A protein surface that mixes oily side chains with charged and polar ones asks two things of a binder: to cover the hydrophobic groups, and to compensate the polar groups for any water they lose. The target here, a hemerythrin family protein from an Acidimicrobiales bacterium, presents such a surface along its helices.

Target sequence: MAFLDWTTQYDLGVTSMDAQHKALVASMNALHARAEAGAPGDELLRLVDSLADLTQRHFAAEEEHMERIGFPGLTSHKGIHVTLLDKLATHRADVAAKGAPDEKFFAFRRFWLTSHITGIDTKYAEHGAKATVAAAR

The starting design is an 89-residue minibinder: QNLFSNKNMSFESGREVYKLMRNLKKRAVKEILRRTGLDDDDDDEERQRIRNRVEVDVFKLLLDKYENGKFNDSSEDEIVETVVRRFLQ

Predicted complex (target, then binder):
Amino acid sequence: MAFLDWTTQYDLGVTSMDAQHKALVASMNALHARAEAGAPGDELLRLVDSLADLTQRHFAAEEEHMERIGFPGLTSHKGIHVTLLDKLATHRADVAAKGAPDEKFFAFRRFWLTSHITGIDTKYAEHGAKATVAAAR
Amino acid sequence: QNLFSNKNMSFESGREVYKLMRNLKKRAVKEILRRTGLDDDDDDEERQRIRNRVEVDVFKLLLDKYENGKFNDSSEDEIVETVVRRFLQ
């Protein structure tokens, strides 16, 4: 069973961000499947590290996009990104110690991906669309 | 007032959690401004700083409750009070 099922109805309409969100969900689904299969701890930790790198790059690209469109929520969004990266580092240490991600790890990622993508991120997509329409008039 | 189970989170329930976070942020900001004697109608840098910080603090609190299986252990009123008290500490 997939960790999260992606459908196009969750696309923001910002092509590069949508592609990165899909990659994050796919990375989480791969990690979850390998963990359920009982993969070795060093493989699982490498997958967590790959996920962390992808997450950091995505947050940087997302913040650049929000800055480019003048999104007024940029500062709080950055604070949420810092929180998520700090939590991920804590969870990574736990994975290293235990040899596998636990239920808390997957709950954390599920909360982040679903509430962030379908909630918080939709606000910068809406702002960008309004700015584009206003400029064309 | 019952929050979603942390094991059944989906993209649809993520939208509802985000709506909840927005509501909790608005309520906590209003209460912080009331307790500190600041006018809720102003839109200066100080009020924006409060809004930004409260948004992050609400997110942190809900994330912590969710990952620890405690998402449904608190009412919205209790969550707002916790955020306000921690802000004013």
């Amino acid at each position: 069973m997939a960790f999260l099922d992606w459908t196009t109805q969750y696309d923001l309409g910002v092509t590069s961000m949508d592609a990165q969100h899909k990659a994050l969900v796919a990375s989480m689904n791969a990690l979850h499947a390998r963990a359920e299969a009982g993969a070795p701890g060093d493989e699982l930790l490498r997958l967590v590290d790959s996920l962390a790198d992808l997450t950091q790059r995505h947050f940087a690209a997302e913040e650049e996009h929000m800055e480019r469109i003048g999104f007024p929520g940029l500062t709080s969004h950055k604070g949420i990104h810092v929180t998520l990266l700090d939590k991920l580092a804590t969870h990574r240490a736990d994975v290293a110690a235990k040899g596998a991600p636990d239920e808390k790890f997957f709950a954390f990622r599920r909360f982040w991906l679903t509430s962030h993508i379908t909630g918080i991120d939709t606000k910068y997509a809406e702002h960008g669309a309004k700015a584009t329409v206003a400029a064309a008039r | 007032q019952n929050l979603f189970s942390n094991k059944n989170m989906s993209f649809e329930s993520g939208r509802e959690v985000y709506k909840l976070m927005r509501n909790l942020k608005k309520r906590a900001v209003k209460e912080i401004l009331r307790r500190t004697g600041l006018d809720d109608d102003d839109d200066d840098e100080e009020r924006q700083r409060i809004r930004n910080r409260v948004e992050v603090d609400v997110f942190k609190l809900l994330l912590d409750k969710y990952e620890n299986g405690k998402f449904n252990d608190s009412s919205e009123d209790e969550i707002v009070e916790t955020v306000v008290r921690r802000f004013l500490q």

All structures and effects on binding described here are computed, with no experiment behind them. The binder meets the target through a loop and two helices. Each round mutates the working design, meaning the best binder so far, and is compared with it.

Round 1 makes E67Y in helix 2. Under this variant, interaction with the target is predicted to be strongly disfavoured. The glutamate forms a salt bridge with target K87 and a hydrogen bond to target H91. Tyrosine lies against target H91, K104 and F108 but replaces neither bond, and binder N68 loses its hydrogen bond to target K104. Ring packing seems a poor trade for these polar interactions, and the mutation is dropped.

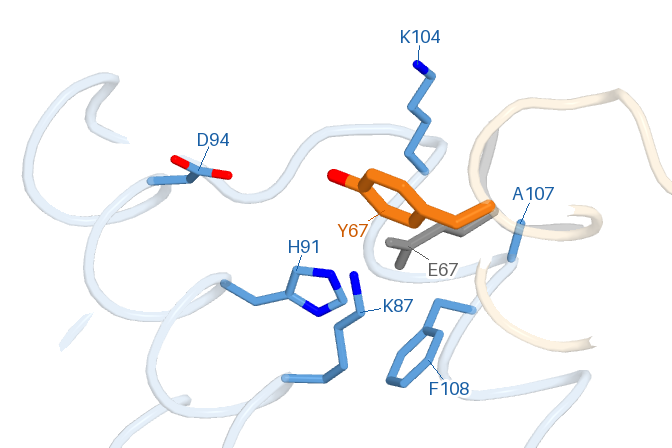
E67Y, with the old side chain in gray, the new one in orange, and target residues including K87, H91, K104 and F108 in blue. Dashes in these pictures mark polar contacts in a single prediction; only those that persist from model to model count as bonds in the text.

Round 2 pairs a loop mutation with one in helix 1. With F11V/R15H, predicted binding holds steady. Binder F11 touches target L4, W6, Y10, T114, I117 and T118, whereas the smaller valine reaches only target Q9 and Y10. Both mutated positions also lose backbone hydrogen bonds to target T118. These contacts may matter less than their extent suggests, but without a gain the working design stays as it is.

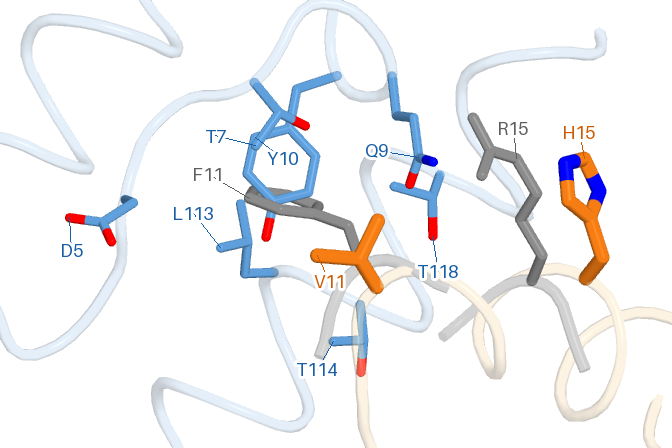
F11V/R15H, shown with target Q9, Y10, T114 and T118.

Round 3 changes two positions in helix 2. For the F59Y/E67P variant, modelled binding deteriorates sharply. Binder F59 nestles among target I80, T83, L84, F111 and I120; tyrosine gains a hydrogen bond to target S115 but gives up target T83 and F111. Proline removes the bonds to target K87 and H91, and its missing amide hydrogen generally suits helices poorly. Either mutation could be responsible, and neither is kept.

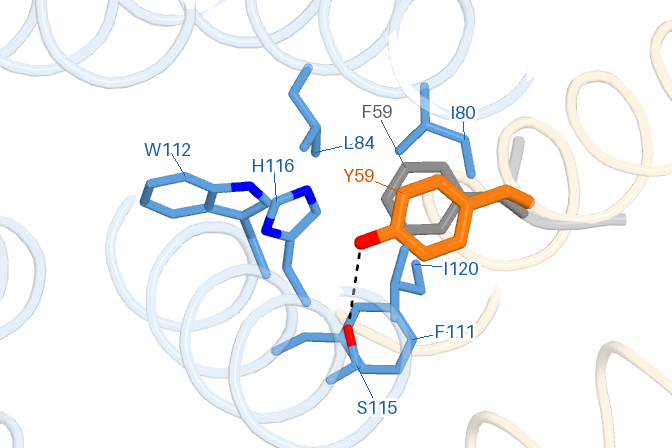
F59Y, shown with target I80, L84, F111, S115 and I120.

Round 4 tries F59W alone. Under this variant, interaction is expected to be disfavoured. Tryptophan retains target I80, F111 and I120 and reaches target S115, but loses target T83 and L84. The larger ring apparently cannot settle where phenylalanine does, so F59 stays.

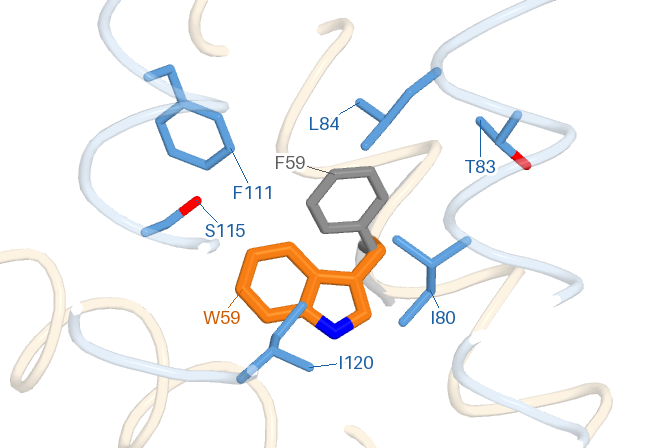
F59W, shown with target I80, T83, L84, F111, S115 and I120.

Round 5 alters both helices. With M21W/L63H, computed binding weakens. Tryptophan rests on target I80 and I120, where methionine only grazed the surface. At position 63, leucine lies against target K87, F108 and F111, while histidine meets target F111 and W112. A polar ring may be a poor substitute for leucine beside these phenylalanines, although the two effects cannot be separated. The pair is set aside.

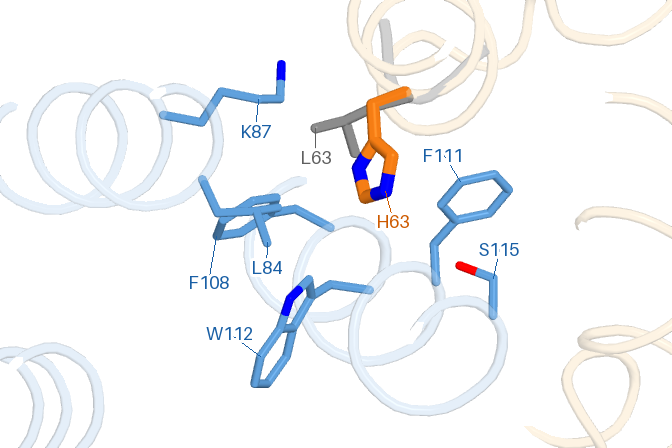
L63H, shown with target K87, F108, F111 and W112.

Round 6 reverses a charge. For the E67R variant, binding is predicted to deteriorate greatly. Arginine still touches target F108, but the bonds to target K87 and H91 disappear, and its positive charge sits close to target K87 and K104. Turning attraction into repulsion is the likely cause, and the working design keeps its glutamate.

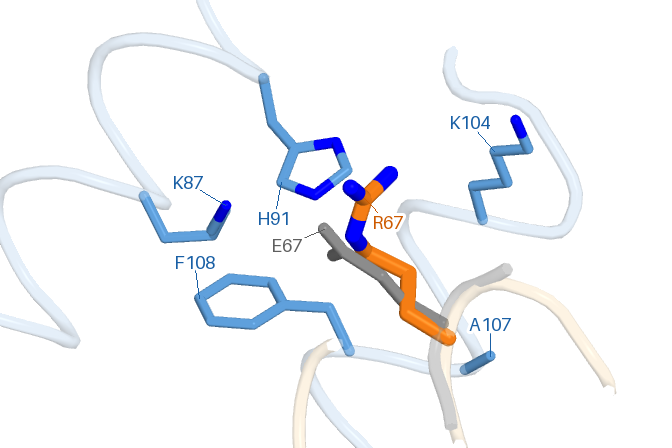
E67R, shown with target K87, H91, K104 and F108.

Round 7 introduces V56T/L63F in helix 2. Under this variant, interaction is expected to be heavily disfavoured. Binder V56 normally fits against target S76 and G79. Threonine adds a hydroxyl there, and phenylalanine adds bulk at position 63. The mutant cannot be placed reliably on the target, so there are no new contacts to explain the result. Both mutations are discarded.

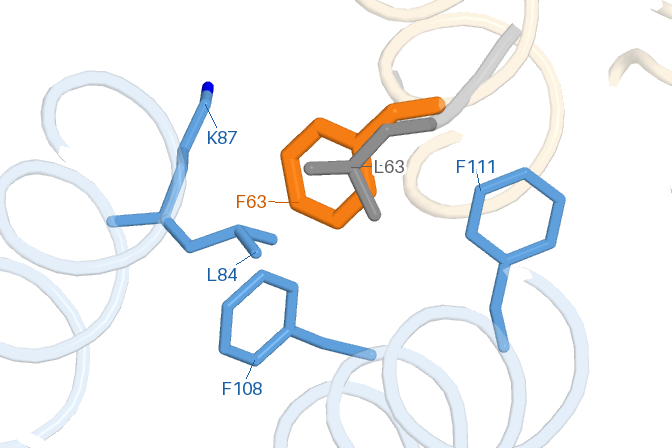
L63F, shown with target L84, K87, F108 and F111.

Round 8 changes the loop and helix 2. With E12V/L63A, predicted binding weakens. Binder E12 only brushes target Y10, and valine finds no lasting partner. Alanine at 63 keeps target F111 but falls short of target K87 and F108. The binder also shifts, and its M9 leaves target R110 and F111. Lost leucine packing is a plausible cause, though not an isolated one, and the pair is dropped.

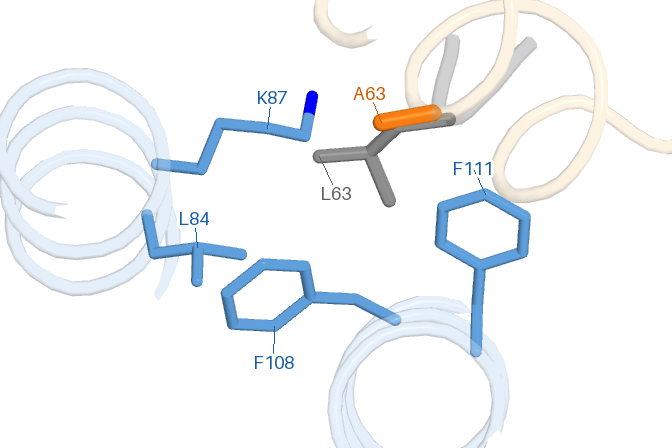
L63A, shown with target L84, K87, F108 and F111.

Round 9 shortens and neutralizes a helix 2 side chain. For the E55N variant, modelled binding deteriorates. Asparagine preserves the hydrogen bond to target S76 but no longer packs against that serine. The reach of glutamate, its negative charge, or both may contribute beyond the hydrogen bond itself. E55 stays.

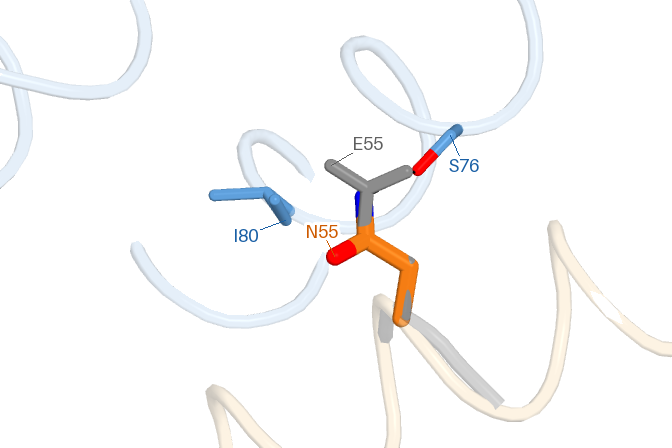
E55N, shown with target S76 and I80.

Round 10 makes N6S/Y18H. Under this variant, interaction is predicted to be essentially unaffected. Loop residue N6 has little contact to lose, and histidine in helix 1 covers target G119, I120 and K123 as tyrosine does. Binder F11 slips away from target W6, T114 and I117 at no evident cost, again suggesting that those loop contacts are dispensable. The working design is unchanged.

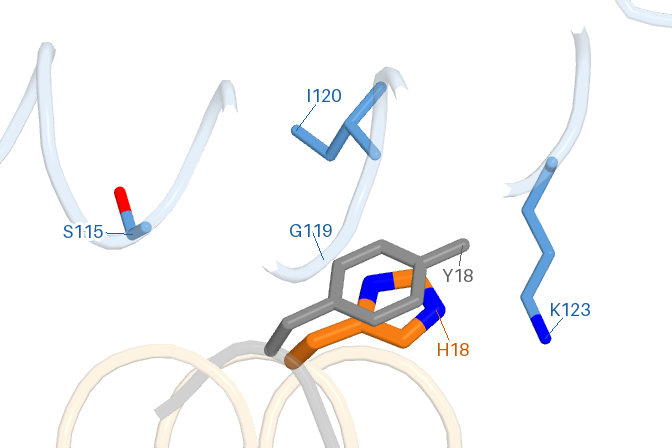
Y18H, shown with target G119, I120 and K123.

Round 11 puts a flexible, nonpolar chain at position 18. With Y18M, computed binding holds steady. Methionine keeps the contacts with target G119 and I120 and lets go of target K123. An aromatic ring therefore seems unnecessary here, but methionine offers no clear advantage and is not adopted.

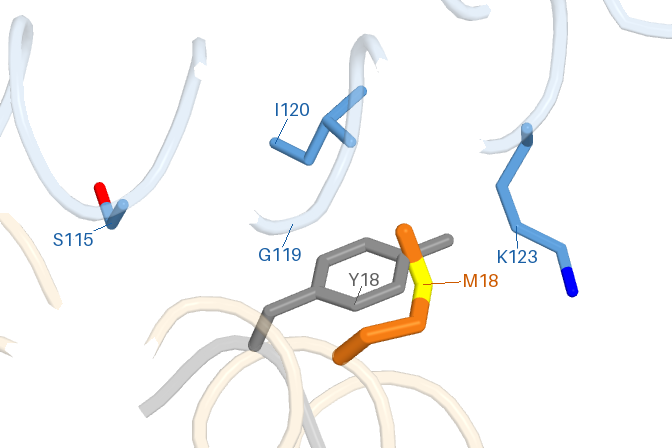
Y18M, shown with target G119, I120 and K123.

Round 12 returns to helix 2. For the Y66L variant, binding is expected to deteriorate. Tyrosine lies across target A107 and F111, while leucine touches target F108 and F111. A broad, flat ring may cover this patch better than a branched chain, even though both offer hydrophobic surface. Y66 is retained.

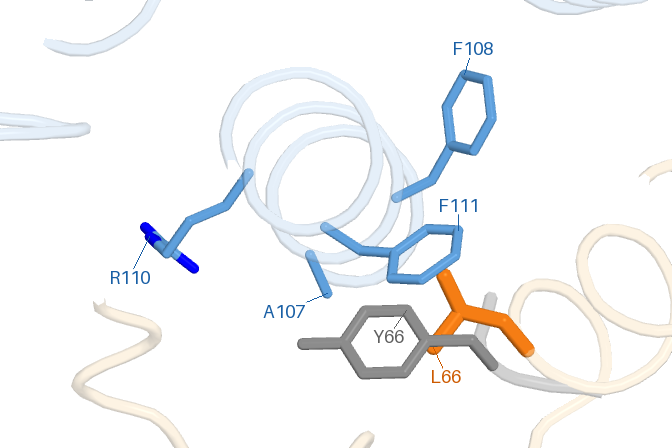
Y66L, shown with target A107, F108 and F111.

Round 13 combines K7E/F59I. Under this variant, modelled interaction is strongly disfavoured. Loop residue K7 only skims target E103, and glutamate makes no stable contact. Isoleucine at 59 holds on to target I80 alone, leaving target T83, L84, F111 and I120. That loss of central packing is the likelier cause, although the charge reversal could contribute. Neither mutation goes forward.

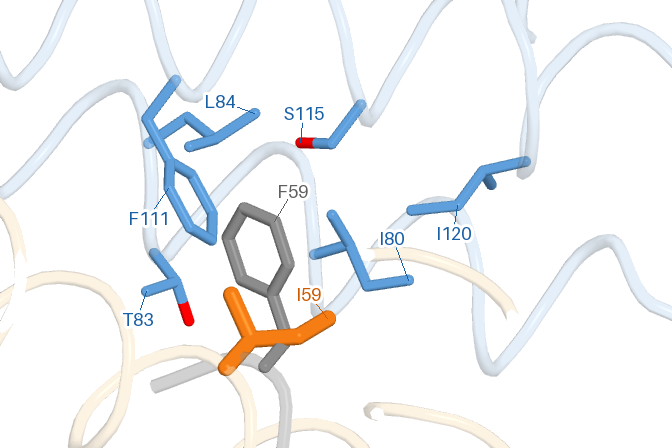
F59I, shown with target I80, T83, L84, F111 and I120.

Round 14 changes a charge on each helix. With R22Q/N52D, predicted binding improves. Binder R22 in helix 1 sits near the similarly positive target K123; glutamine removes that pairing and has no regular partner of its own. Aspartate at 52 touches target T75 and S76, as asparagine does. Relief of repulsion, or a more negative binder facing a lysine-bearing site, could explain the gain, but neither mutation can be credited alone. Both enter the working design.

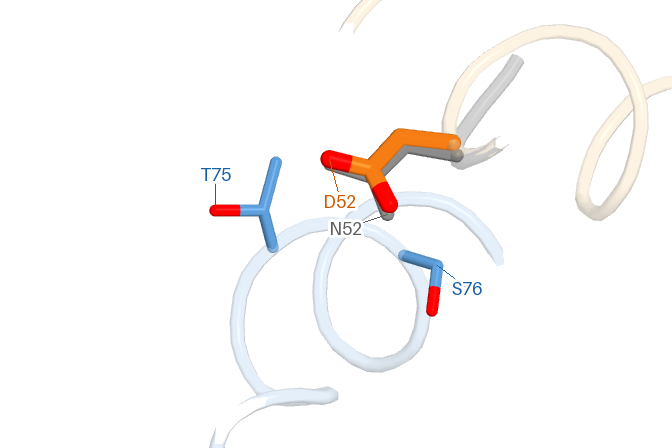
N52D, shown with target T75 and S76.

Round 15 trims two hydrophobic side chains. For the F11L/M21A variant, computed binding deteriorates. In the working design, F11 now touches target Q9 and T118, and leucine does the same. Alanine at 21 loses only a glancing contact with target I120. These small differences do not readily explain the outcome. The pair is left behind.

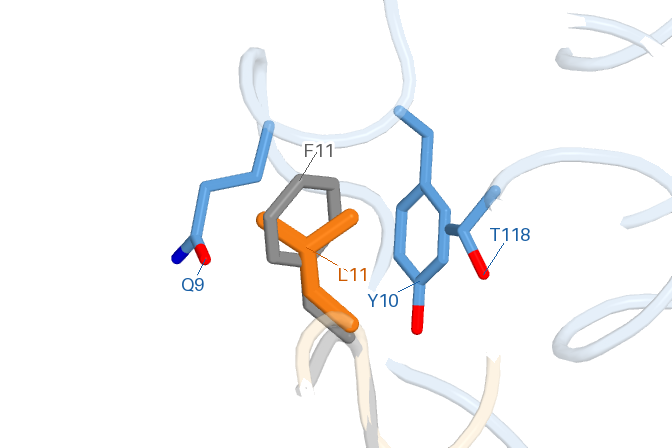
F11L, shown with target Q9, Y10 and T118.

Round 16 makes Y18D in helix 1. Under this variant, interaction is predicted to be favoured. Aspartate gives up tyrosine's packing against target G119, I120 and K123 and instead forms a salt bridge with that lysine. Since the histidine and methionine variants preserve packing without a gain, complementary charge appears more useful here than surface coverage. Y18D joins the working design.

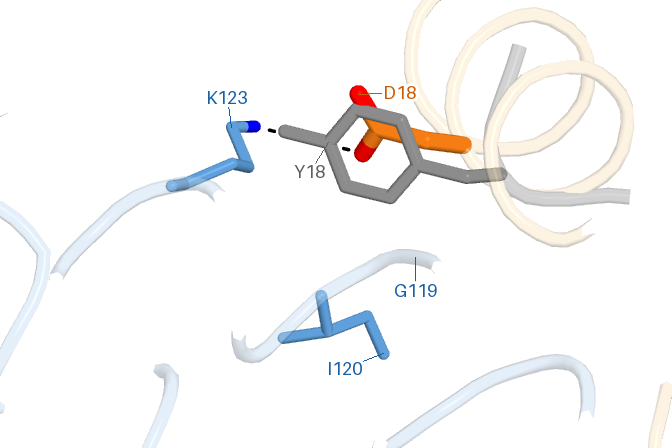
Y18D, shown with target G119, I120 and K123.

Round 17 changes neighbouring turns of helix 2. With L63M/E67V, modelled binding weakens. Methionine keeps leucine's partners, target K87, F108 and F111. Valine rests on target K104 and F108 but cannot make glutamate's bonds to target K87 and H91, and binder F59 loses touch with target T83. The missing carboxylate is the main suspect, consistent with the other replacements of E67. Neither mutation is kept.

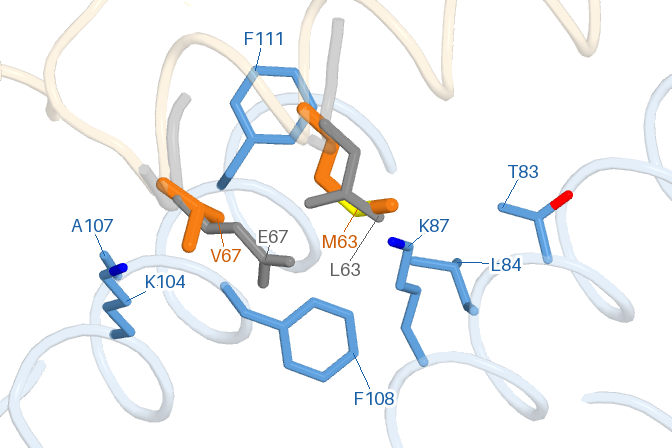
L63M/E67V, shown with target K87, K104, F108 and F111.

Round 18 pairs that methionine with a helix 1 mutation. For the V17I/L63M variant, binding is expected to remain about the same. Isoleucine adds target F111 to valine's contact with target S115, and methionine again preserves the packing at 63. This supports attributing the previous loss to E67V, although L63M is never tested alone. The working design stays as it is.

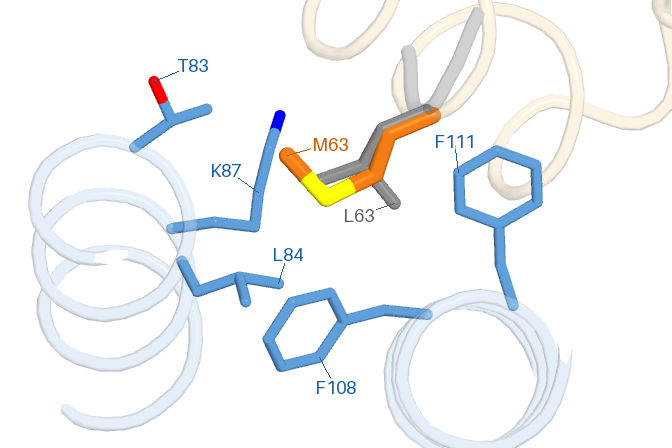
L63M, shown with target K87, F108 and F111.

The best design overall carries Y18D/R22Q/N52D. It is predicted to bind better than the starting design, and its interface is modelled with confidence.

Final sequence: QNLFSNKNMSFESGREVDKLMQNLKKRAVKEILRRTGLDDDDDDEERQRIRDRVEVDVFKLLLDKYENGKFNDSSEDEIVETVVRRFLQ

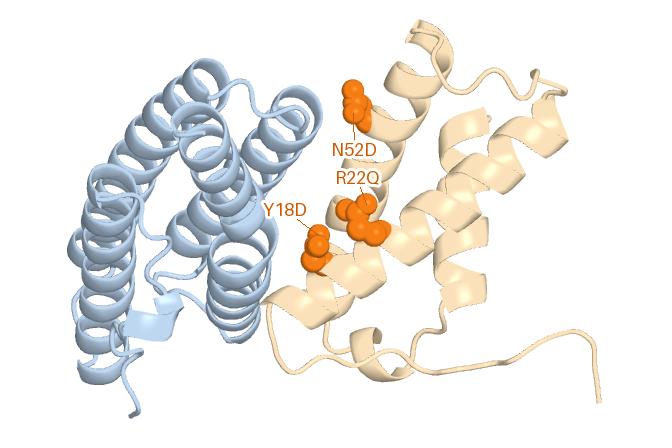
The whole final complex, with the target in pale blue, the binder in pale orange and the Y18D/R22Q/N52D side chains as orange spheres.

Against this target, the predictions favour a closely fitted hydrophobic face on binder helix 2. Phenylalanine at 59 spans target I80, L84, F111 and I120; leucine at 63, or perhaps methionine, meets target F108 and F111; and tyrosine at 66 covers target A107 and F111. Shape appears to count as well as hydrophobicity, since variants carrying tryptophan, tyrosine or isoleucine at 59, alanine, histidine or phenylalanine at 63, or leucine at 66 all fare worse, though most include a second mutation.

Around that face, the predictions favour acidic side chains opposite the target's lysines. Binder E67 engages target K87 and H91, binder D18 pairs with target K123, and in the final model the untested binder D64 also bridges to target K87. Beside target S76, glutamate is preferred to asparagine at 55, and aspartate at 52 is favoured in combination with a neutral glutamine at 22. The loop's exact contacts appear less important. The changes to avoid are those that remove the carboxylate at 67, put positive charge beside the target's lysines, or disturb the hydrophobic fit of helix 2.